Designing a nanobody against a UPF0311 protein

The target is UPF0311 protein SAMN05216303_105319, from Pseudomonadota.

Target sequence: MIELNDDQQPHWLPDMPPQFEFAFHMRVVTGPISRLQQINGGGSDMLMMTIDGGDVRGPRVSGKLMPGGTEWPLVYPDGVSRIDARYSFVCDDGTVIGVRNSGFRRGPPEVMVRLLSRREVVDARDYYFRTWSMFDAPAGPHQWLGQTVFVGIGERHPDLLHLRYYAML

Starting nanobody, numbered sequentially along the chain: EVQLVESGGGLVQAGGSLRLFCAASGFTVSNQLMAWLRQAPGKRREWVALILEDGTIMYADSVKDRFTISRDNAKNTVSLQMNSLKPEDTAIYFCARLRVSRTNLWGQGTQVTVSS

Computed backbone of the complex, before any changes:
Amino acid sequence: MIELNDDQQPHWLPDMPPQFEFAFHMRVVTGPISRLQQINGGGSDMLMMTIDGGDVRGPRVSGKLMPGGTEWPLVYPDGVSRIDARYSFVCDDGTVIGVRNSGFRRGPPEVMVRLLSRREVVDARDYYFRTWSMFDAPAGPHQWLGQTVFVGIGERHPDLLHLRYYAML
Amino acid sequence: EVQLVESGGGLVQAGGSLRLFCAASGFTVSNQLMAWLRQAPGKRREWVALILEDGTIMYADSVKDRFTISRDNAKNTVSLQMNSLKPEDTAIYFCARLRVSRTNLWGQGTQVTVSS
Repeated sequence: MIELNDDQQPHWLPDMPPQFEFAFHMRVVTGPISRLQQINGGGSDMLMMTIDGGDVRGPRVSGKLMPGGTEWPLVYPDGVSRIDARYSFVCDDGTVIGVRNSGFRRGPPEVMVRLLSRREVVDARDYYFRTWSMFDAPAGPHQWLGQTVFVGIGERHPDLLHLRYYAML
Repeated sequence: EVQLVESGGGLVQAGGSLRLFCAASGFTVSNQLMAWLRQAPGKRREWVALILEDGTIMYADSVKDRFTISRDNAKNTVSLQMNSLKPEDTAIYFCARLRVSRTNLWGQGTQVTVSS
């Protein structure tokens, strides 16, 4: 039987926020929203959209998003969207990086209706769009992508979405 | 054993054309992500044309409308037709098979030199 007591304290883990460094910015072109499920027993909707292209720009990485990826948001009854996306990008040197993106979009219902309509730029301070991503990279100049924890801040525009990524130090 | 072998490089005057060929052995080029890349003197190697598994094609902006990538499944080759060549196109050109999250397979390269 495992017992824990108060003298079992971390040696190092500081009581301070983690530090982050800007890594890269993505511009992601998505296709029209499709509803793939009608009504879940709990009232959630499964949506789908294709990832049709875009780019990656940063001090250590540059490339183009490849077509063929998809995003599968799960929209809960309260309007929170759980992000689940899988896609890839080709770096300028020809290295192809796999991407798995998770996160949440949420906000007041009237803000979220405007956001999903894709008719205008909605002020990103009025909603919550935060992601975390995992990258799959081979050995070589890009392998740090597969060895780093990244968080992202998102902004949805009518024509594309922006994701600005920060590496956790 | 898998292998890519490029051919068709050479010296050409600006405005001219060349066609590069890439022969694959040990695998078939059909349904593969195949690419042409180039490395100019003092520069990093960069892709110029991609042909995706489903046949979708992408070009780098610097070569769009001048270069055409194609795949010949019967001959198991990938080609790059290069038209309206400029001195800036001078480089070693490589054929590659790209794999998501994996190390790429490369050919040995073929030199293209475009004179003024």

All structures and outcomes here are computed predictions, and real binding may differ.

1. The swap Val100Pro, in the binder's CDR3, ranks worse than the parent sequence, meaning the best design so far, and is dropped. Both valine and proline rest against the target's Val96, so the contacts do not explain the loss. Proline may restrict the loop's backbone unfavorably.

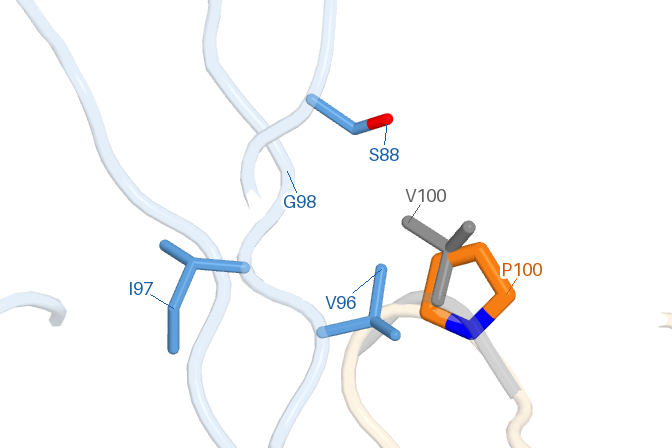
Val100Pro near the target's Ser88, Val96 and Gly98, with the old side chain gray, the new one orange and target residues blue. These views use one predicted model apiece and draw its polar contacts as dashes; a bond that most other predictions lack is treated as absent in the text.

2. Val100Ile and Ser101Arg together score far below the parent sequence. Isoleucine keeps the contact with the target's Val96, and arginine forms a salt bridge with its Asp136. However, Ser101's backbone-to-backbone hydrogen bond with Val96 disappears, as do its bonds to the backbones of Gly98 and Asp136. These losses may outweigh the charge pair, though neither swap can be blamed alone.

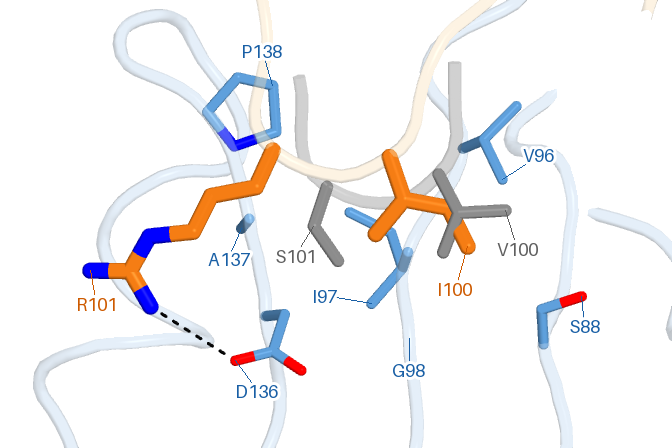
Val100Ile and Ser101Arg beside the target's Val96, Gly98 and Asp136.

3. With Leu50Gln, in CDR2, the candidate ranks far worse. Leucine only grazes the target's Val90, yet the glutamine variant has no reliably predicted pose. A polar amide may be a poor match for this hydrophobic neighbor.

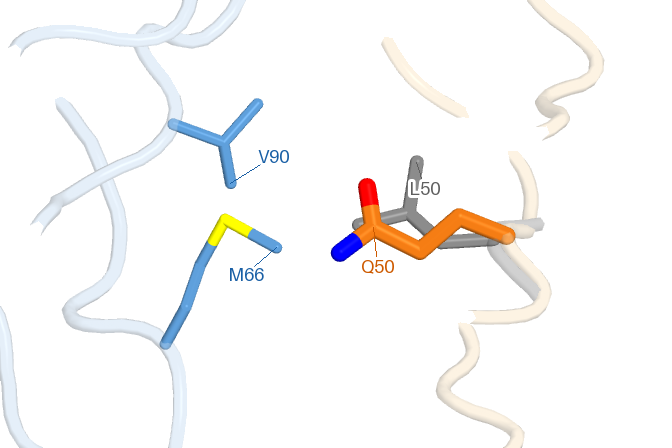
Leu50Gln laid onto the parent's pose, with the target's Met66 and Val90.

4. Pairing Leu98Phe with Arg102Lys in CDR3 puts the candidate far below the parent sequence. Leu98 lies against the target's Gly94 and Val96, while Arg102 just brushes Pro138. The variant cannot be placed with confidence. The larger, rigid ring might crowd the target, but the two effects are not separated.

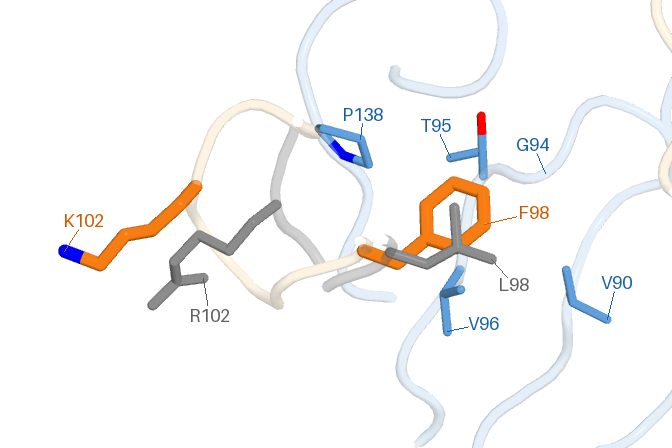
Leu98Phe and Arg102Lys overlaid on the parent's pose, near the target's Gly94, Val96 and Pro138.

5. Val100Tyr ranks far worse than the parent sequence. The compact valine sits against the target's Val96, whereas tyrosine leaves the pose uncertain. There may be too little room for an aromatic ring.

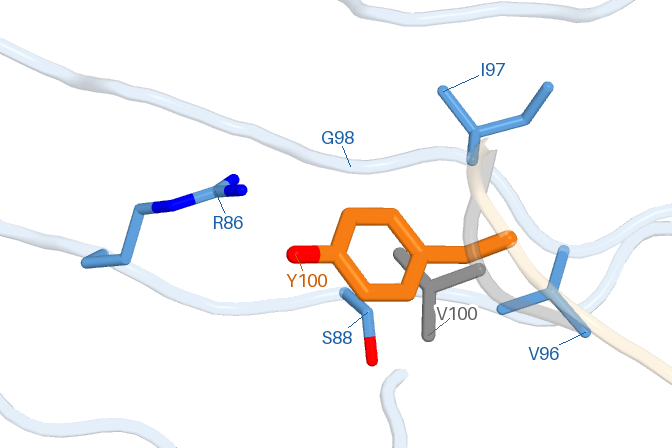
Val100Tyr superimposed on the parent's pose, near the target's Ser88, Val96 and Gly98.

6. The candidate carrying Ser101Glu scores far below the parent sequence. Glutamate still touches the target's Asp136, but brings a negative charge close to another, and serine's hydrogen bonds to Val96, Gly98 and Asp136 are gone. The arginine variant loses the same bonds, suggesting that length matters as well as charge.

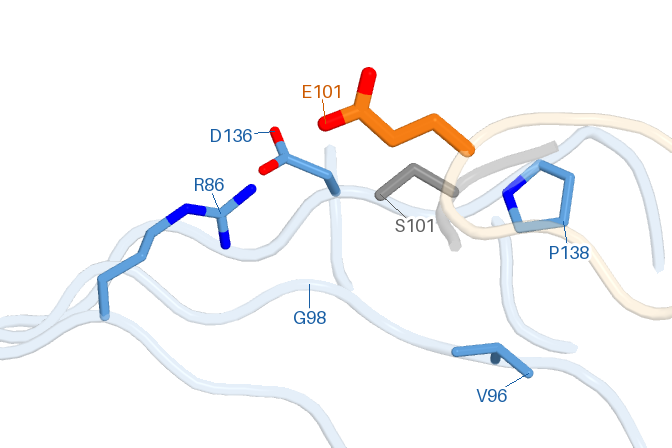
Ser101Glu with the target's Val96, Gly98 and Asp136.

7. Thr56Arg, in CDR2, ranks better and becomes the new parent sequence. Threonine hardly reaches the target's Pro67, while arginine lies against it. Its long aliphatic stem may offer the proline ring more surface; no salt bridge appears.

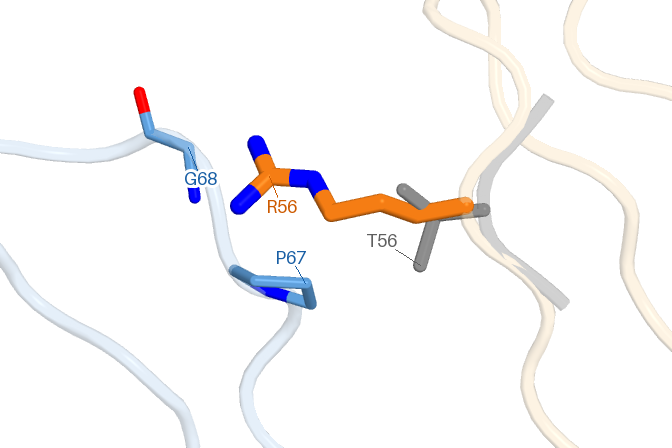
Thr56Arg beside the target's Pro67 and Gly68.

8. Leu33Ile, in CDR1, scores above the parent sequence and is carried forward with Arg56. Both isomers meet the target's Met66, and elsewhere the binder's Val100 loses a contact with the target's Ser88. These contacts do not account for the gain, although branching nearer the backbone may improve the fit.

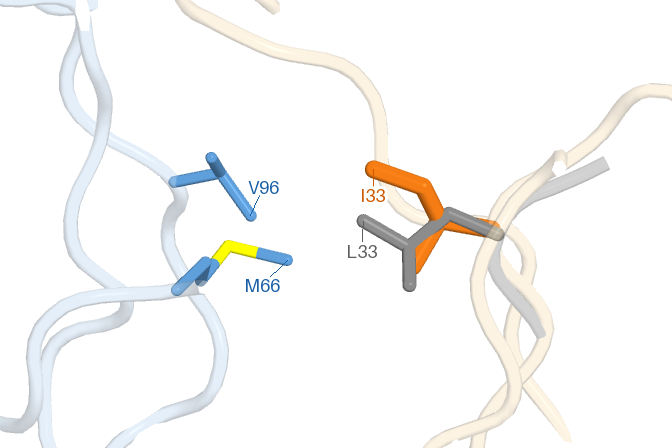
Leu33Ile with the target's Met66 and Val96.

9. Swapping in Leu50Tyr gives a candidate that ranks far worse. In the current parent sequence, Leu50 nestles against the target's Val90; with tyrosine, no dependable pose emerges. Taken with glutamine, this suggests that the position tolerates polar groups or extra bulk poorly.

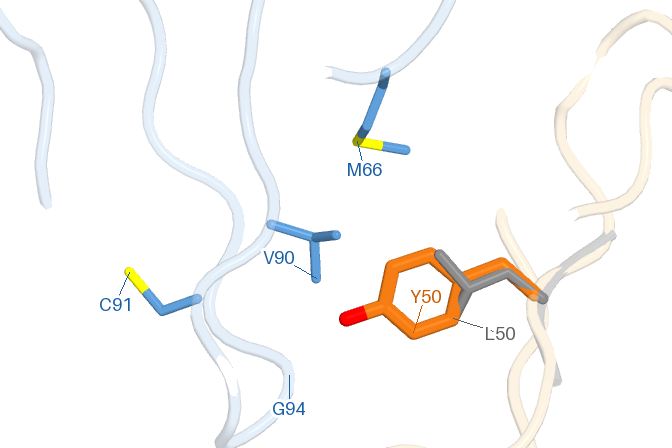
Leu50Tyr laid onto the parent's pose, near the target's Met66, Val90 and Gly94.

10. Ser101Asp combined with Arg102Ala scores far below the parent sequence. Ser101 there bonds to the backbones of the target's Val96 and Asp136, and Arg102 only skims Pro138. The variant's placement is unresolved. Repulsion from Asp136 is plausible, as with glutamate, but removing arginine may also contribute.

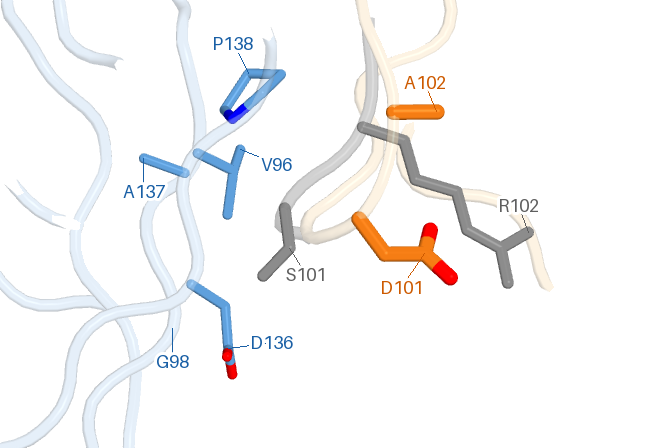
Ser101Asp and Arg102Ala near the target's Val96, Asp136 and Pro138.

11. For Leu98Arg, the ranking is far worse. Leucine covers the target's Gly94 and Val96, while arginine yields no trustworthy pose. A long, charged side chain probably fits badly on this small nonpolar patch.

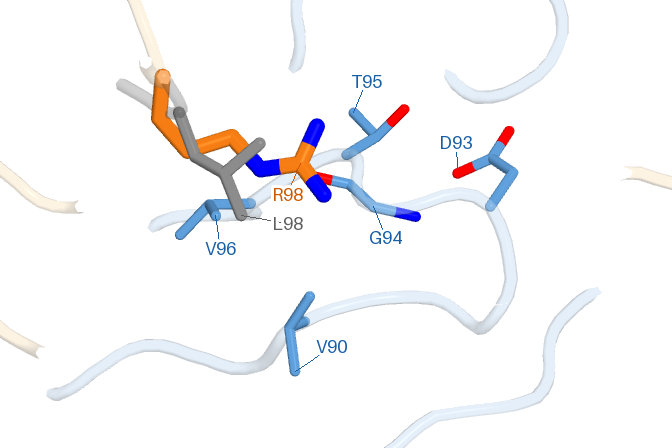
Leu98Arg overlaid on the parent's pose, near the target's Asp93, Gly94 and Val96.

12. Arg56Asn ranks about level with the parent sequence, which keeps arginine. Asparagine also rests on the target's Pro67, so that contact seems to need neither a positive charge nor a long side chain.

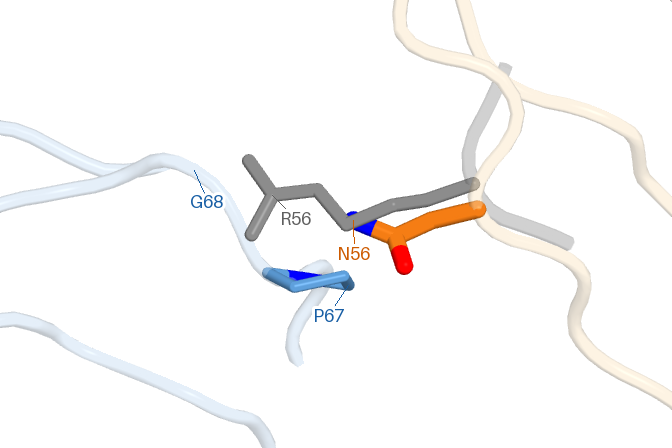
Arg56Asn beside the target's Pro67 and Gly68.

13. The reversal Arg56Thr also scores about the same, and Arg56 stays. Contact with the target's Pro67 becomes marginal again, at no clear cost. This tempers the lesson of candidate 7: arginine's advantage may be modest, or may depend on the residue at binder position 33, which has since changed.

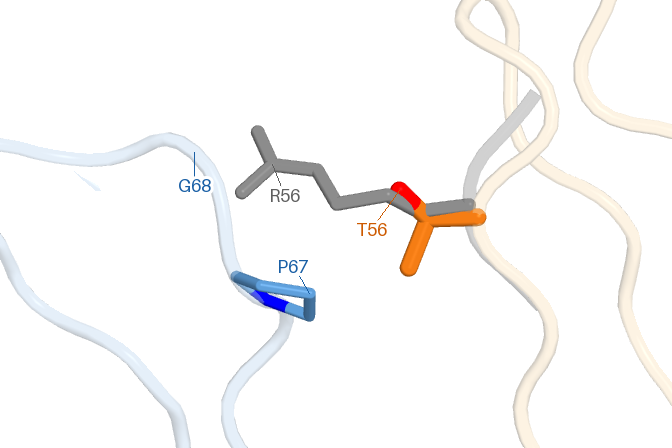
Arg56Thr with the target's Pro67 and Gly68.

14. Val100Arg lands far below the parent sequence. Valine's contact with the target's Val96 gives way to a complex that cannot be modelled reliably. As with tyrosine, a large side chain with a polar end seems unsuited to this spot.

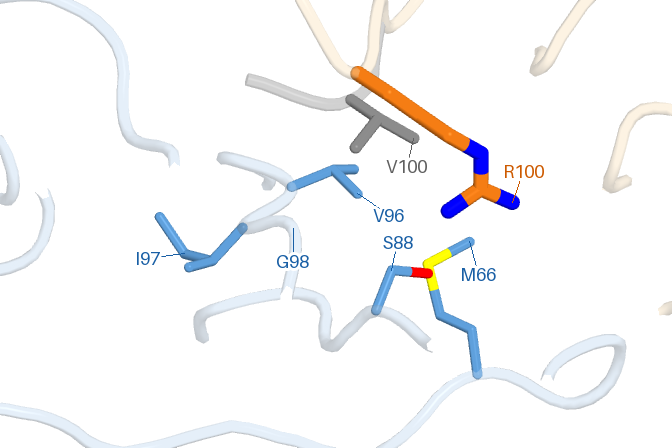
Val100Arg superimposed on the parent's pose, near the target's Ser88, Val96 and Gly98.

15. Leu50Ile with Ser101Gly ranks better than the parent sequence, and both swaps are kept. Isoleucine preserves the hydrophobic contact with the target's Val90. Glycine gives up serine's packing and hydrogen bond with Asp136 but retains the backbone pairing with Val96, which the arginine and glutamate variants lack. That pairing may therefore matter more than touching Asp136, although the gain cannot be assigned to either swap.

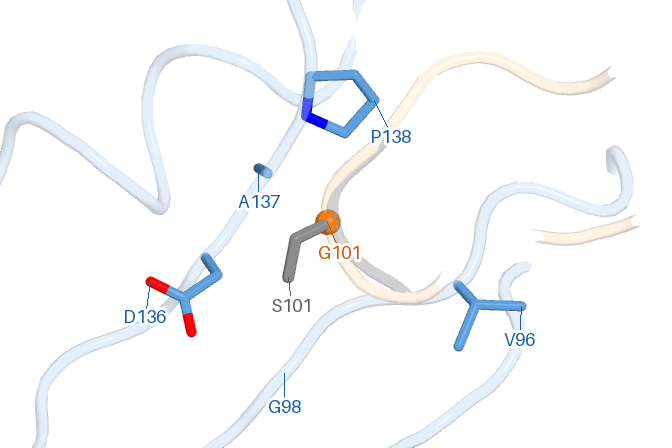
Ser101Gly with the target's Val96, Gly98 and Asp136.

The best design overall carries Leu33Ile, Leu50Ile, Thr56Arg and Ser101Gly. It ranks far better than the starting nanobody, and its interface is predicted with confidence.

Final sequence: EVQLVESGGGLVQAGGSLRLFCAASGFTVSNQIMAWLRQAPGKRREWVAIILEDGRIMYADSVKDRFTISRDNAKNTVSLQMNSLKPEDTAIYFCARLRVGRTNLWGQGTQVTVSS

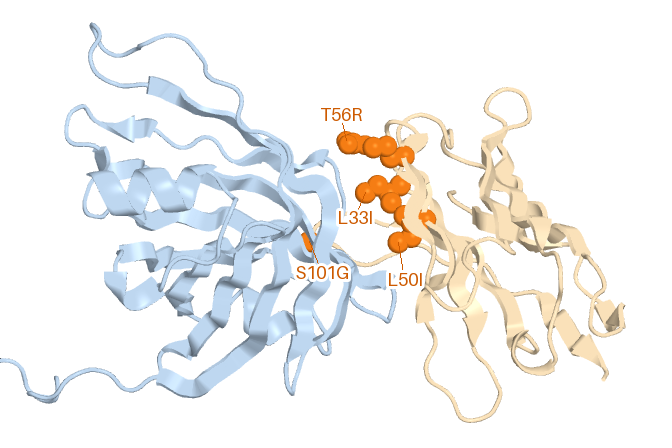
The final complex, with the target pale blue, the binder pale orange and the side chains that differ from the start as orange spheres.

Against this target, the predictions favor compact hydrophobic side chains together with backbone hydrogen bonds. The binder's Ile33, Leu52 and Met58 gather on the target's loop residue Met66, with Leu52 and Met58 also reaching Pro67. Ile50 meets Val90, and Leu98 and Val100 meet Val96, both target residues lying in strands. Framework Trp47 lies against the target's Lys64, Val90 and Asp92 and bonds to the backbones of Cys91 and Asp92, while the binder's Asn104 bonds to the backbone of Gly94. Binder positions 47, 52, 58 and 104 are never varied, so their preferences remain untested.

The favored choices are isoleucine at binder position 33, leucine or isoleucine at 50, leucine at 98 and valine at 100. Position 101 does best with serine or glycine, which keep the backbone pairing with the target's Val96. Position 56 is permissive, accepting arginine, asparagine or threonine. The predictions argue against bulky or polar replacements at 50, 98 and 100, proline at 100, and charged residues at 101, even one that forms a salt bridge with the target's Asp136, though some of this evidence comes from paired swaps.